# Reading a nanobody interface, swap by swap

The target is a bacterial polymerase beta nucleotidyltransferase domain-containing protein.

Target sequence: MKYGLPINTLVKIQNVFAQHPEVEQVLLYGSRAKGNYKPGSDIDLTILGSDANEQLLSLLLTQLDDLNTPYLMDVSLYSQIDSVDLKKHIDNYGQVFYSRSLK

Starting nanobody, numbered sequentially along the chain: QVQLQESGGGTVQPGGSLKLSCSAAPEIFSDNNALGWFRQAPGQEREFVAGIKLATNRAYYADSVKGRFTISRDNAMNAVYLQMNSVKAEDTAVYYCAAATDFSMSRRLEDYDYWGQGTQVTVSS

Structure prediction before any mutation:
């Protein structure tokens, strides 16, 4: 268990991101990043990457949904977040969920 | 003081429409929070209907209401709305507004920190 999630669930989600080189980094935020999550809490993710755009996000949402996890997922592009409070929360509590491997 | 206040309940015919409102205190209607609707029919457990995360504007729906109900927000009024279309007898319930904190949302009622008093919706011929 990490962030209150089974390790196999984490790996499945990370493998979706790994298929897309535009995804440079993914940050986990919300209650699971703060450690005050509940069993039913959603998974809050935001994507960093200069080439990540809304078309990529739409594809990722479809692929993540196809995993059939029991969790609600909220996935966004960090560059598209307008909320000052959300950006502050991510900057203060965000955890690196996925980083692209450079070889 | 009053944190969440529902309104707009009433009697509606099957196949009809009704719009519920939830007015939130300014400290509750913030990007930190998600607002949602639950309902409870007599003798049943309170169940998730719809929710919206204010920071991202992302909406979520129970399978039983997808395509019929729409949740929306009104920043000027510090309110969320539940537009109920194509209503069925099974939609008869007390509808509750609820709020969750820390940029999180859930289908579980135990995960919500603030609750309204409820508004009755009755679907009858």
């Amino acid at each position: 268990m990490k962030y209150g999630l089974p390790i196999n669930t984490l790996v499945k989600i990370q493998n979706v991101f790994a298929q897309h080189p535009e995804v440079e980094q993914v940050l986990l935020y919300g209650s699971r990043a703060k450690g005050n999550y509940k069993p039913g809490s959603d998974i809050d993710l935001t994507i960093l990457g200069s080439d990540a755009n809304e078309q990529l996000l739409s594809l990722l949402l479809t692929q993540l949904d196809d995993l059939n996890t029991p969790y609600l997922m909220d996935v966004s592009l960090y560059s598209q977040i307008d909320s000052v409070d959300l950006k502050k929360h991510i900057d203060n509590y965000g955890q690196v969920f996925y980083s692209r491997s450079l070889k | 003081q009053v944190q969440l206040q529902e309104s707009g309940g009433g009697t509606v015919q099957p196949g009809g429409s009704l719009k519920l409102s939830c007015s939130a205190a300014p400290e509750i209607f913030s990007d930190n929070n998600a607002l949602g609707w639950f309902r409870q029919a007599p003798g049943q457990e309170r169940e998730f209907v719809a929710g919206i995360k204010l920071a991202t504007n992302r909406a979520y729906y129970a399978d039983s209401v997808k395509g019929r109900f729409t949740i929306s927000r009104d920043n000027a009024m510090n309110a969320v709305y539940l537009q109920m279309n194509s209503v069925k007898a099974e939609d008869t319930a007390v509808y509750y507004c609820a709020a969750a904190t820390d940029f999180s949302m859930s289908r579980r009622l135990e995960d919500y920190d603030y609750w309204g008093q409820g508004t009755q919706v009755t679907v009858s011929s």

Every structure and every effect on binding here is a computed prediction, not a measurement.

## CDR3 and the target's lysines

Q: Binder Asp102 forms a salt bridge with target Lys34 and a hydrogen bond to target Asn36. With serine in place of Asp102, is the complex more or less stable?

A: Less stable, by prediction, and the mutant has no reliable placement on the target. Serine is short and neutral, so losing the charge pair is the likely cost.

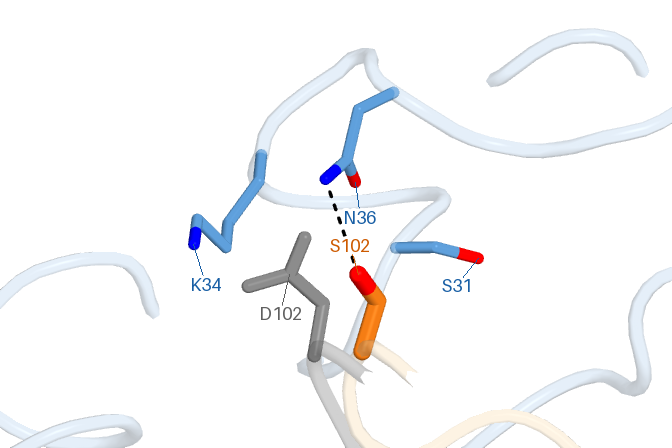
Serine (orange) in place of binder Asp102 (gray), with target Ser31, Lys34 and Asn36 in blue. Each close-up shows one of several predicted models, with close polar atoms joined by dashes; only those that persist from model to model count as bonds in the text.

Q: Binder Asp111 rests against target Lys38. Does a mutant with tryptophan in place of Asp111 outperform the current lead, still the starting design?

A: No, it is predicted to underperform, and its position is uncertain. A bulky ring probably suits this polar target loop less than a small acid does.

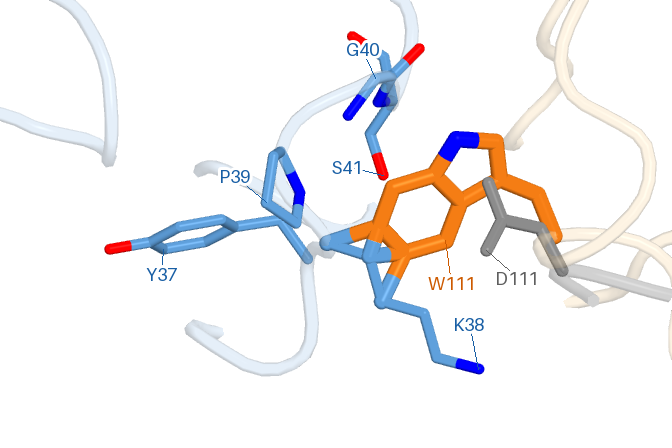
Tryptophan in place of binder Asp111, beside target Tyr37 through Ser41.

## CDR1, CDR2 and the target's aspartates

Q: Binder Asn32, in CDR1, only grazes target Asp85. Should you prioritize histidine in place of Asn32?

A: There is no particular reason to, as predicted binding is about unchanged. Histidine lies against target Asp85, but the contact seems to add little, and the swap is not kept.

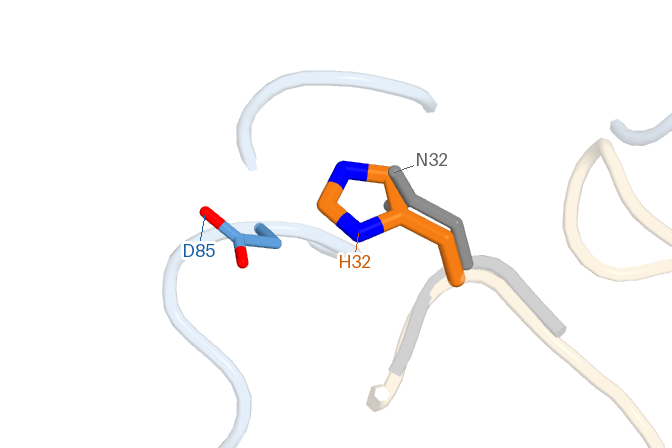
Histidine in place of binder Asn32, near target Asp85.

Q: Is the target bound less tightly with phenylalanine in place of that same Asn32?

A: Yes, less tightly in the prediction, which yields no trustworthy arrangement. Since histidine's ring is tolerated, the trouble may be a wholly nonpolar ring beside target Asp85.

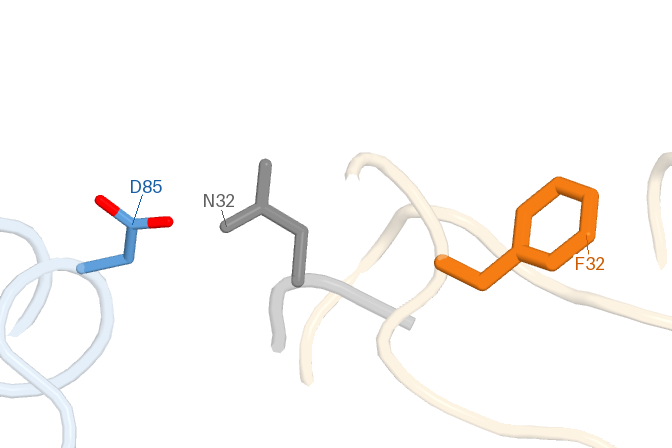
Phenylalanine in place of binder Asn32, laid onto the earlier design's pose near target Asp85.

Q: Binder Lys53, in CDR2, makes salt bridges with target Asp42, Asp44 and Asp74. Does arginine in place of Lys53 make the complex more or less stable?

A: The modelled complex is less stable, with no dependable pose. The charge is preserved, so arginine's broader tip presumably fits this acidic cluster less well than lysine's compact amine.

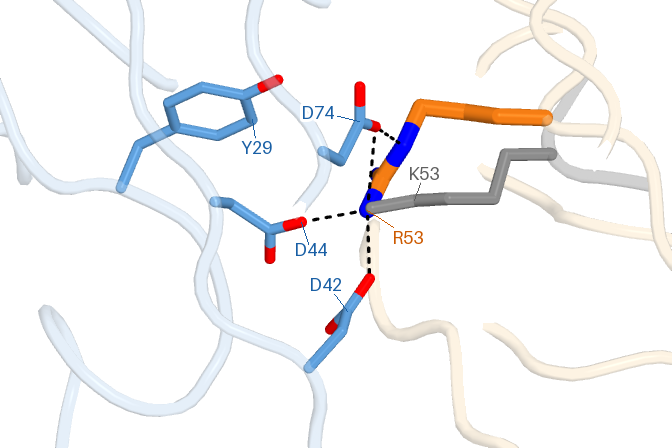
Arginine in place of binder Lys53, with target Tyr29, Asp42, Asp44 and Asp74.

Q: Binder Asp31, in CDR1, hydrogen-bonds to target Ser83. Does a mutant with arginine in place of Asp31 outperform the current lead?

A: No, its computed binding is weaker, and it cannot be placed with confidence. Arginine may look attractive near the target's acids, but it probably cannot reproduce aspartate's short-range hydrogen bond.

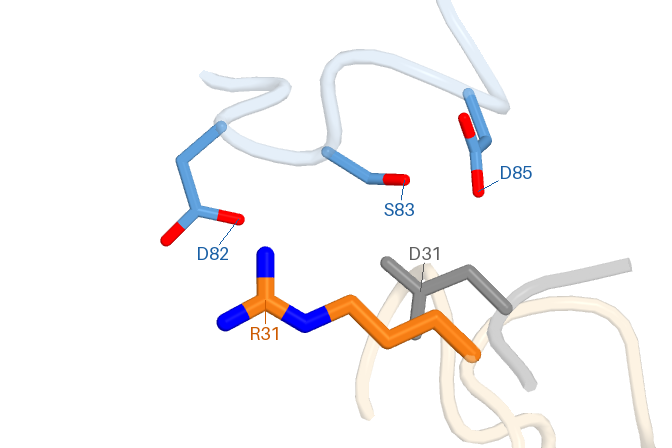
Arginine in place of binder Asp31, near target Asp82, Ser83 and Asp85.

## Around target Asp42, Asp74 and Leu86

Q: In CDR3, binder Phe103 lies against target Leu86 and His89, binder Met105 bonds through its backbone to target Asp42, and binder Arg108 brushes target Pro39 and Gly40. Should you prioritize glutamine in place of Phe103, threonine in place of Met105 and tryptophan in place of Arg108 together?

A: No, deprioritize the set; predicted binding falls. No convincing pose emerges. Lost aromatic packing is one plausible cause, but no single swap can be blamed.

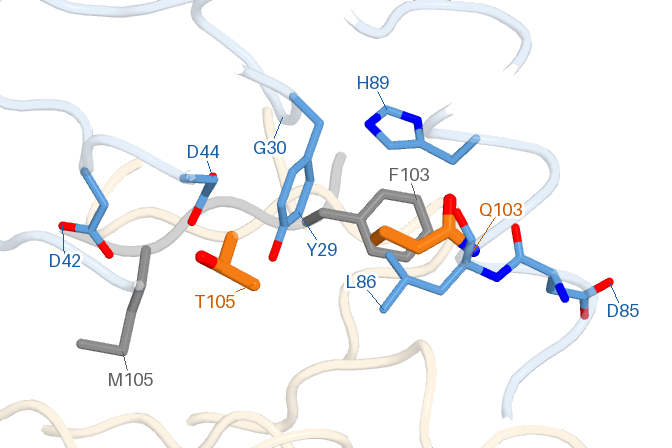
Glutamine in place of binder Phe103 and threonine in place of Met105, with target Asp42, Leu86 and His89.

Q: Binder Met105 holds target Asp42 through backbone hydrogen bonds. Is the target bound less tightly with only serine in place of Met105?

A: No, it is predicted to be bound more tightly, and this mutant becomes the current lead. Serine keeps the backbone pairing and offers its hydroxyl to target Asp42, which may explain the gain. Binder Glu110 also gains a backbone hydrogen bond, and Asp111 a salt bridge, to target Lys38. Meanwhile binder Thr56, Asp102 and Ser106 lose hydrogen bonds to target Asp74, Asn36 and Gly40, respectively.

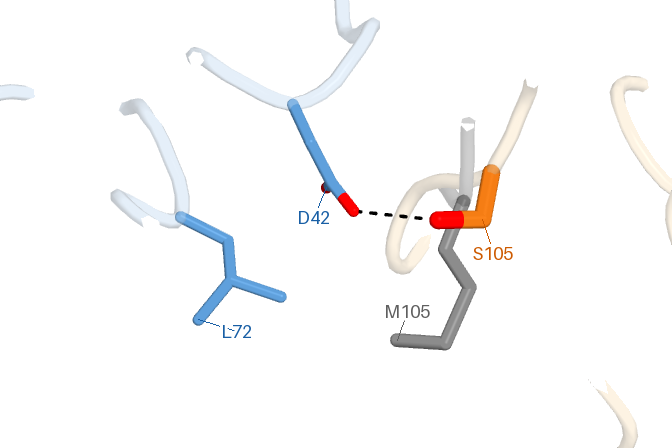
Serine in place of binder Met105, with target Asp42 and Leu72.

Q: Binder Thr56, in CDR2, now scarcely reaches target Tyr29, Asp74 and Leu86. With arginine in place of Thr56, is the complex more or less stable?

A: More stable as modelled, so the swap joins the current lead. Arginine forms a salt bridge with target Asp74 and lies along target Ser76 and Leu86, suggesting that both reach and charge help. Elsewhere, binder Asp111 trades its salt bridge for a hydrogen bond to target Ser41, and binder Arg58 loses a bond to the backbone of target Val75.

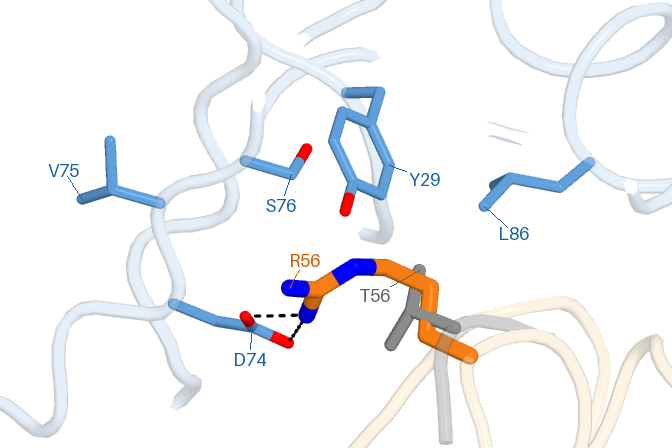
Arginine in place of binder Thr56, with target Asp74, Ser76 and Leu86.

Q: Binder Ser105 bonds to target Asp42 through both backbone and side chain. Does a mutant with phenylalanine in place of Ser105 outperform the current lead?

A: No, they are predicted to perform alike, so serine stays. The backbone pairing survives, and the ring's packing against target Asp42 and Leu72 may offset the missing hydroxyl. Binder Asp102 regains its bond to target Asn36, while binder Phe103 loses its packing against target Leu86.

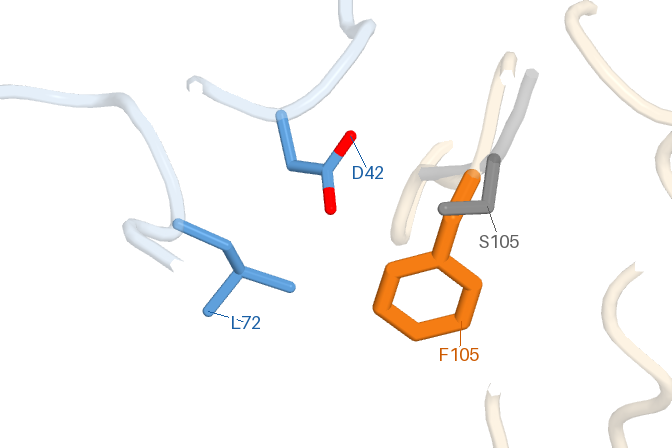
Phenylalanine in place of binder Ser105, with target Asp42 and Leu72.

Q: Binder Arg56 pairs with target Asp74 and touches target Ser76 and Leu86. Should you prioritize tyrosine in place of Arg56?

A: No, expected binding falls sharply, and the binder's placement becomes unclear. Tyrosine offers bulk without charge, so it likely forfeits the salt bridge while fitting poorly where a flexible chain lay.

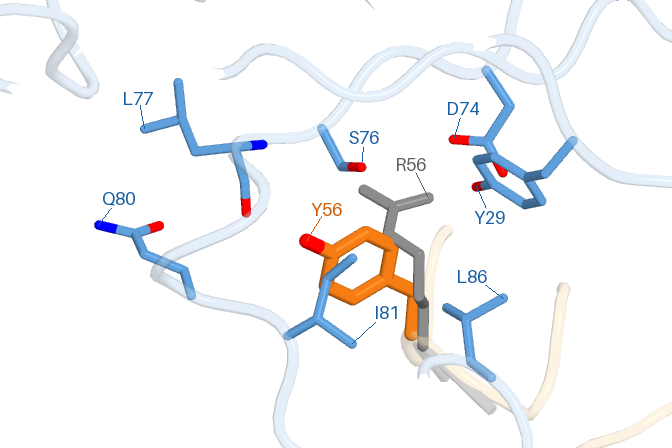
Tyrosine in place of binder Arg56, with target Tyr29, Asp74, Ser76 and Leu86.

## CDR3 along the target's Lys38 loop

Q: Binder Ala100 has no consistent contact with the target. Is the target bound less tightly with leucine in place of Ala100?

A: Yes, predicted binding weakens. Leucine only skims target Lys38. Binder Ser106 and Asp111 lose interactions with target Ser41, while hydrogen bonds to target Asn36 and Gly40 appear. CDR3 may be shifting, but these mixed changes do not clearly explain the result.

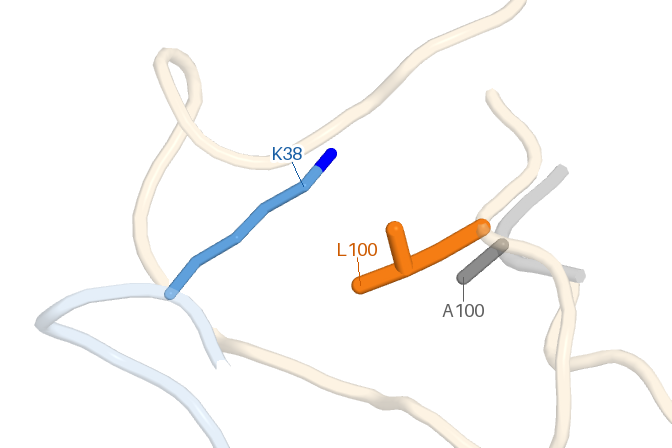
Leucine in place of binder Ala100, near target Lys38.

Q: Binder Ser106 sits against target Ser41. Does asparagine in place of Ser106 make the complex more or less stable?

A: Less stable, as computed. Asparagine touches target Gly40 and Ser41, but binder Ser105 loses its backbone pairing with target Asp42, and binder Asp111 its bond to target Ser41. The larger side chain may nudge the loops out of register.

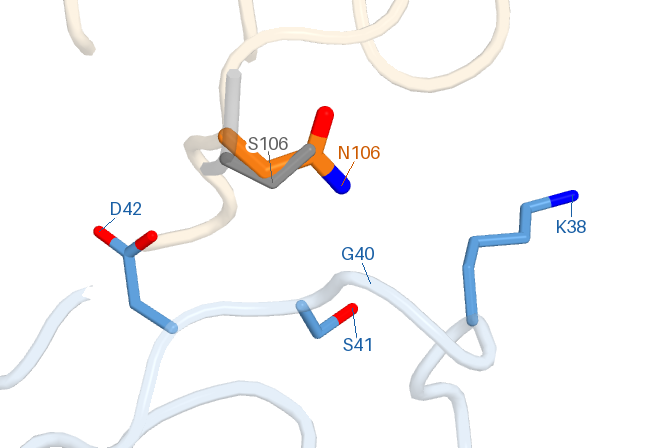
Asparagine in place of binder Ser106, with target Gly40, Ser41 and Asp42.

Q: Binder Asp111 now lies against target Lys38 and Ser41, hydrogen-bonding to the latter. Does a mutant with tyrosine in place of Asp111 outperform the current lead?

A: No, it is expected to underperform. Tyrosine spreads over target Lys38, Pro39 and Gly40 and bonds to that glycine's backbone, but both it and binder Ser106 lose their hold on target Ser41. As with tryptophan, a ring seems a poor trade for an acid beside a lysine.

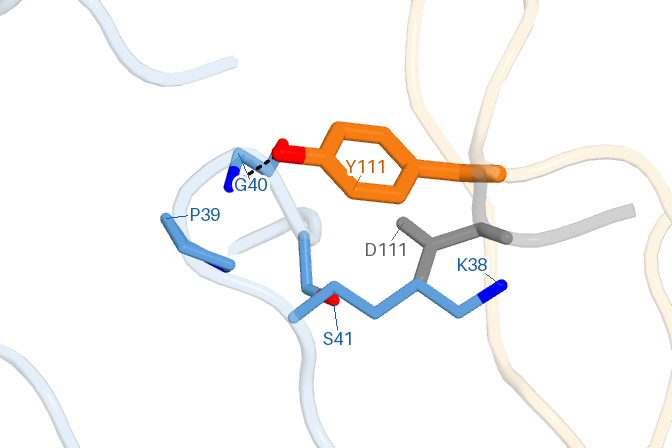
Tyrosine in place of binder Asp111, with target Lys38, Pro39, Gly40 and Ser41.

Q: Binder Ser104 lightly contacts target Ser31 and Asn36. Should you prioritize tyrosine in place of Ser104?

A: No, deprioritize it; predicted binding falls. The ring settles against target Ser31 and Lys38, but the backbone pairing with target Asp42 disappears, along with interactions at target Ser41. Making room for the ring seems to cost more than its packing returns.

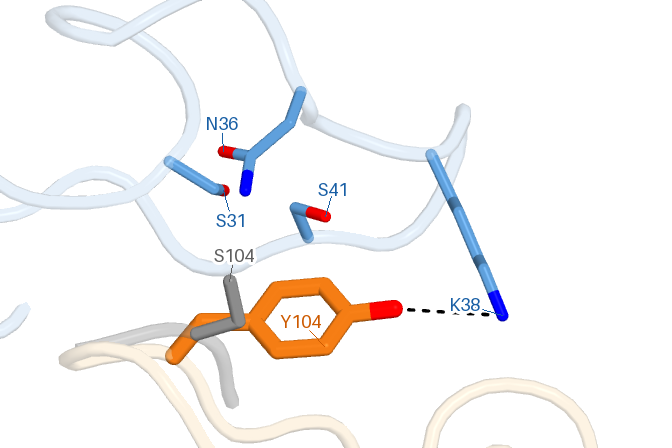
Tyrosine in place of binder Ser104, with target Ser31, Asn36, Lys38 and Ser41.

## Target Leu72 and the edges of the interface

Q: Binder Ile28 makes no lasting contact, binder Asn32 grazes target Asp85, and binder Ser105 bonds to target Asp42. Is the target bound less tightly with glycine in place of Ile28, aspartate in place of Asn32 and phenylalanine in place of Ser105?

A: No, more tightly by prediction, and all three swaps enter the current lead. Neither new CDR1 residue holds a contact, while binder Phe105 keeps the backbone pairing with target Asp42 and leans on target Leu72. Binder Ser104 gains hydrogen bonds to target Ser31, as does binder Asp102 to target Asn36, though contacts with target Ser41 and Ser76 fade. Phenylalanine alone makes little difference, so the CDR1 swaps may help indirectly, but none of the three can be credited separately.

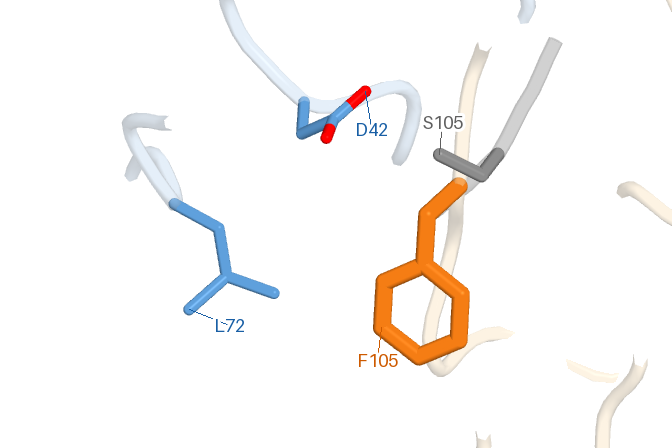
Phenylalanine in place of binder Ser105, beside target Asp42 and Leu72.

Q: Binder Phe105 bonds to target Asp42 and, like binder Arg107, rests on target Leu72, while binder Asp113 forms a salt bridge with target Lys38. With tyrosine in place of Phe105, glycine in place of Arg107 and glutamate in place of Asp113, is the complex more or less stable?

A: Far less stable, as modelled. Tyrosine retains the backbone pairing and lies against target Asp42, but packing on target Leu72 nearly vanishes, and glutamate does not keep the salt bridge. Hydrogen bonds to target Ser31 and Gly40 also go. The losses probably add up, though each swap's share is unknown.

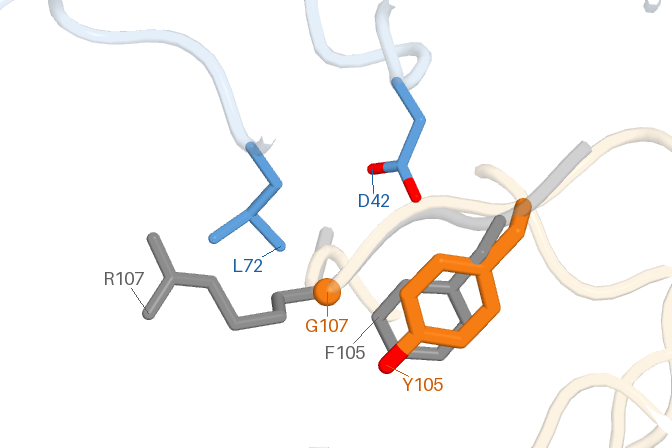
Tyrosine in place of binder Phe105 and glycine in place of Arg107, with target Asp42 and Leu72.

Q: Binder Leu109, in CDR3, has no regular contact with the target. Does a mutant with arginine in place of Leu109 outperform the current lead?

A: No, their computed binding is alike, and leucine stays. Arginine finds no lasting partner either, which likely explains the indifference.

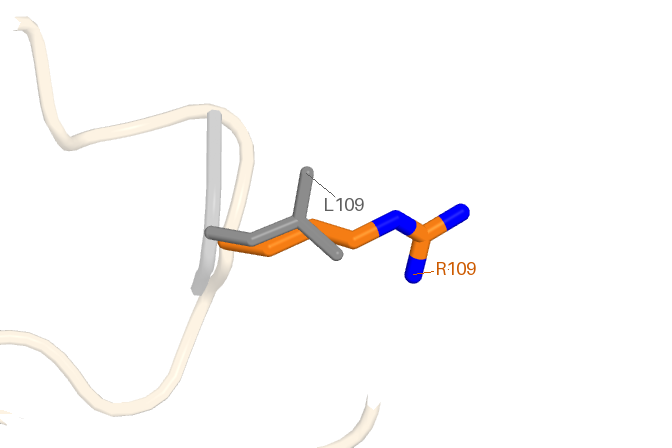
Arginine in place of binder Leu109, with no target residue near enough to draw.

Q: Binder Ala100 still makes no consistent contact with the target. Should you prioritize leucine in place of Ala100 in the current lead?

A: Yes, prioritize it; predicted binding rises, and the swap is kept. Leucine has no persistent contact itself, but binder Asp31 now rests against target Asp85, and binder Asp111 gains a backbone hydrogen bond to target Lys38. The effect is probably indirect, through loop shape, which could be why the same swap hurts in the earlier background.

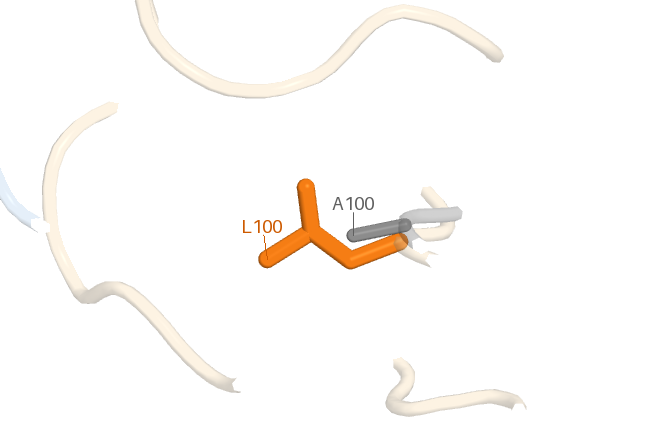
Leucine in place of binder Ala100, with no target residue near enough to draw.

## What the target wants from a binder

That last mutant is the best design overall, with a confidently modelled interface and far better predicted binding than the start. It carries Gly28, Asp32, Arg56, Leu100 and Phe105.

Final sequence: QVQLQESGGGTVQPGGSLKLSCSAAPEGFSDDNALGWFRQAPGQEREFVAGIKLARNRAYYADSVKGRFTISRDNAMNAVYLQMNSVKAEDTAVYYCAALTDFSFSRRLEDYDYWGQGTQVTVSS

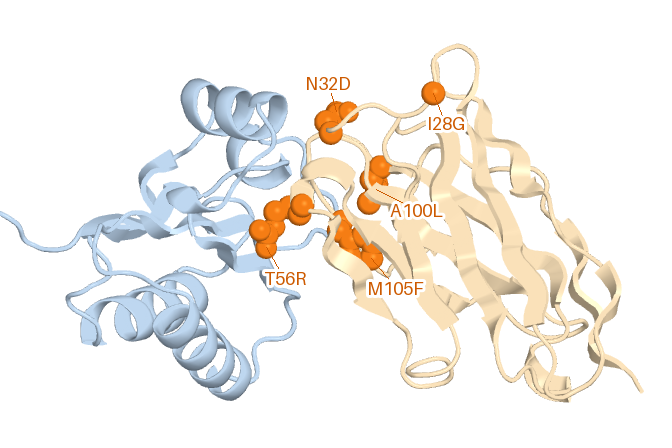
The whole final complex, with the target in pale blue, the binder in pale orange and side chains that differ from the start as orange spheres.

The predictions favor positive charge in CDR2: lysine at binder position 53 for target Asp42, Asp44 and Asp74, and arginine at 56, alongside Arg58, for target Asp74. In CDR3 they favor aspartates, at 102 for target Lys34 and Asn36, and at 111 and probably 113 for target Lys38. In CDR1, binder Asp31 supplies a hydrogen bond to target Ser83.

Between the charged patches, the favored design lays binder Phe103 against target Tyr29, Asp85, Leu86 and His89, and pairs the backbone of binder position 105 with target Asp42. Serine or phenylalanine serves at 105, flanked by small serines at 104 and 106.

The predictions argue against enlarging those flanking serines, and against arginine at binder position 31 or 53, phenylalanine at 32, tyrosine at 56, serine at 102 and large rings at 111. They also suggest retesting positions with little direct contact, such as 100, once the surrounding loops have changed.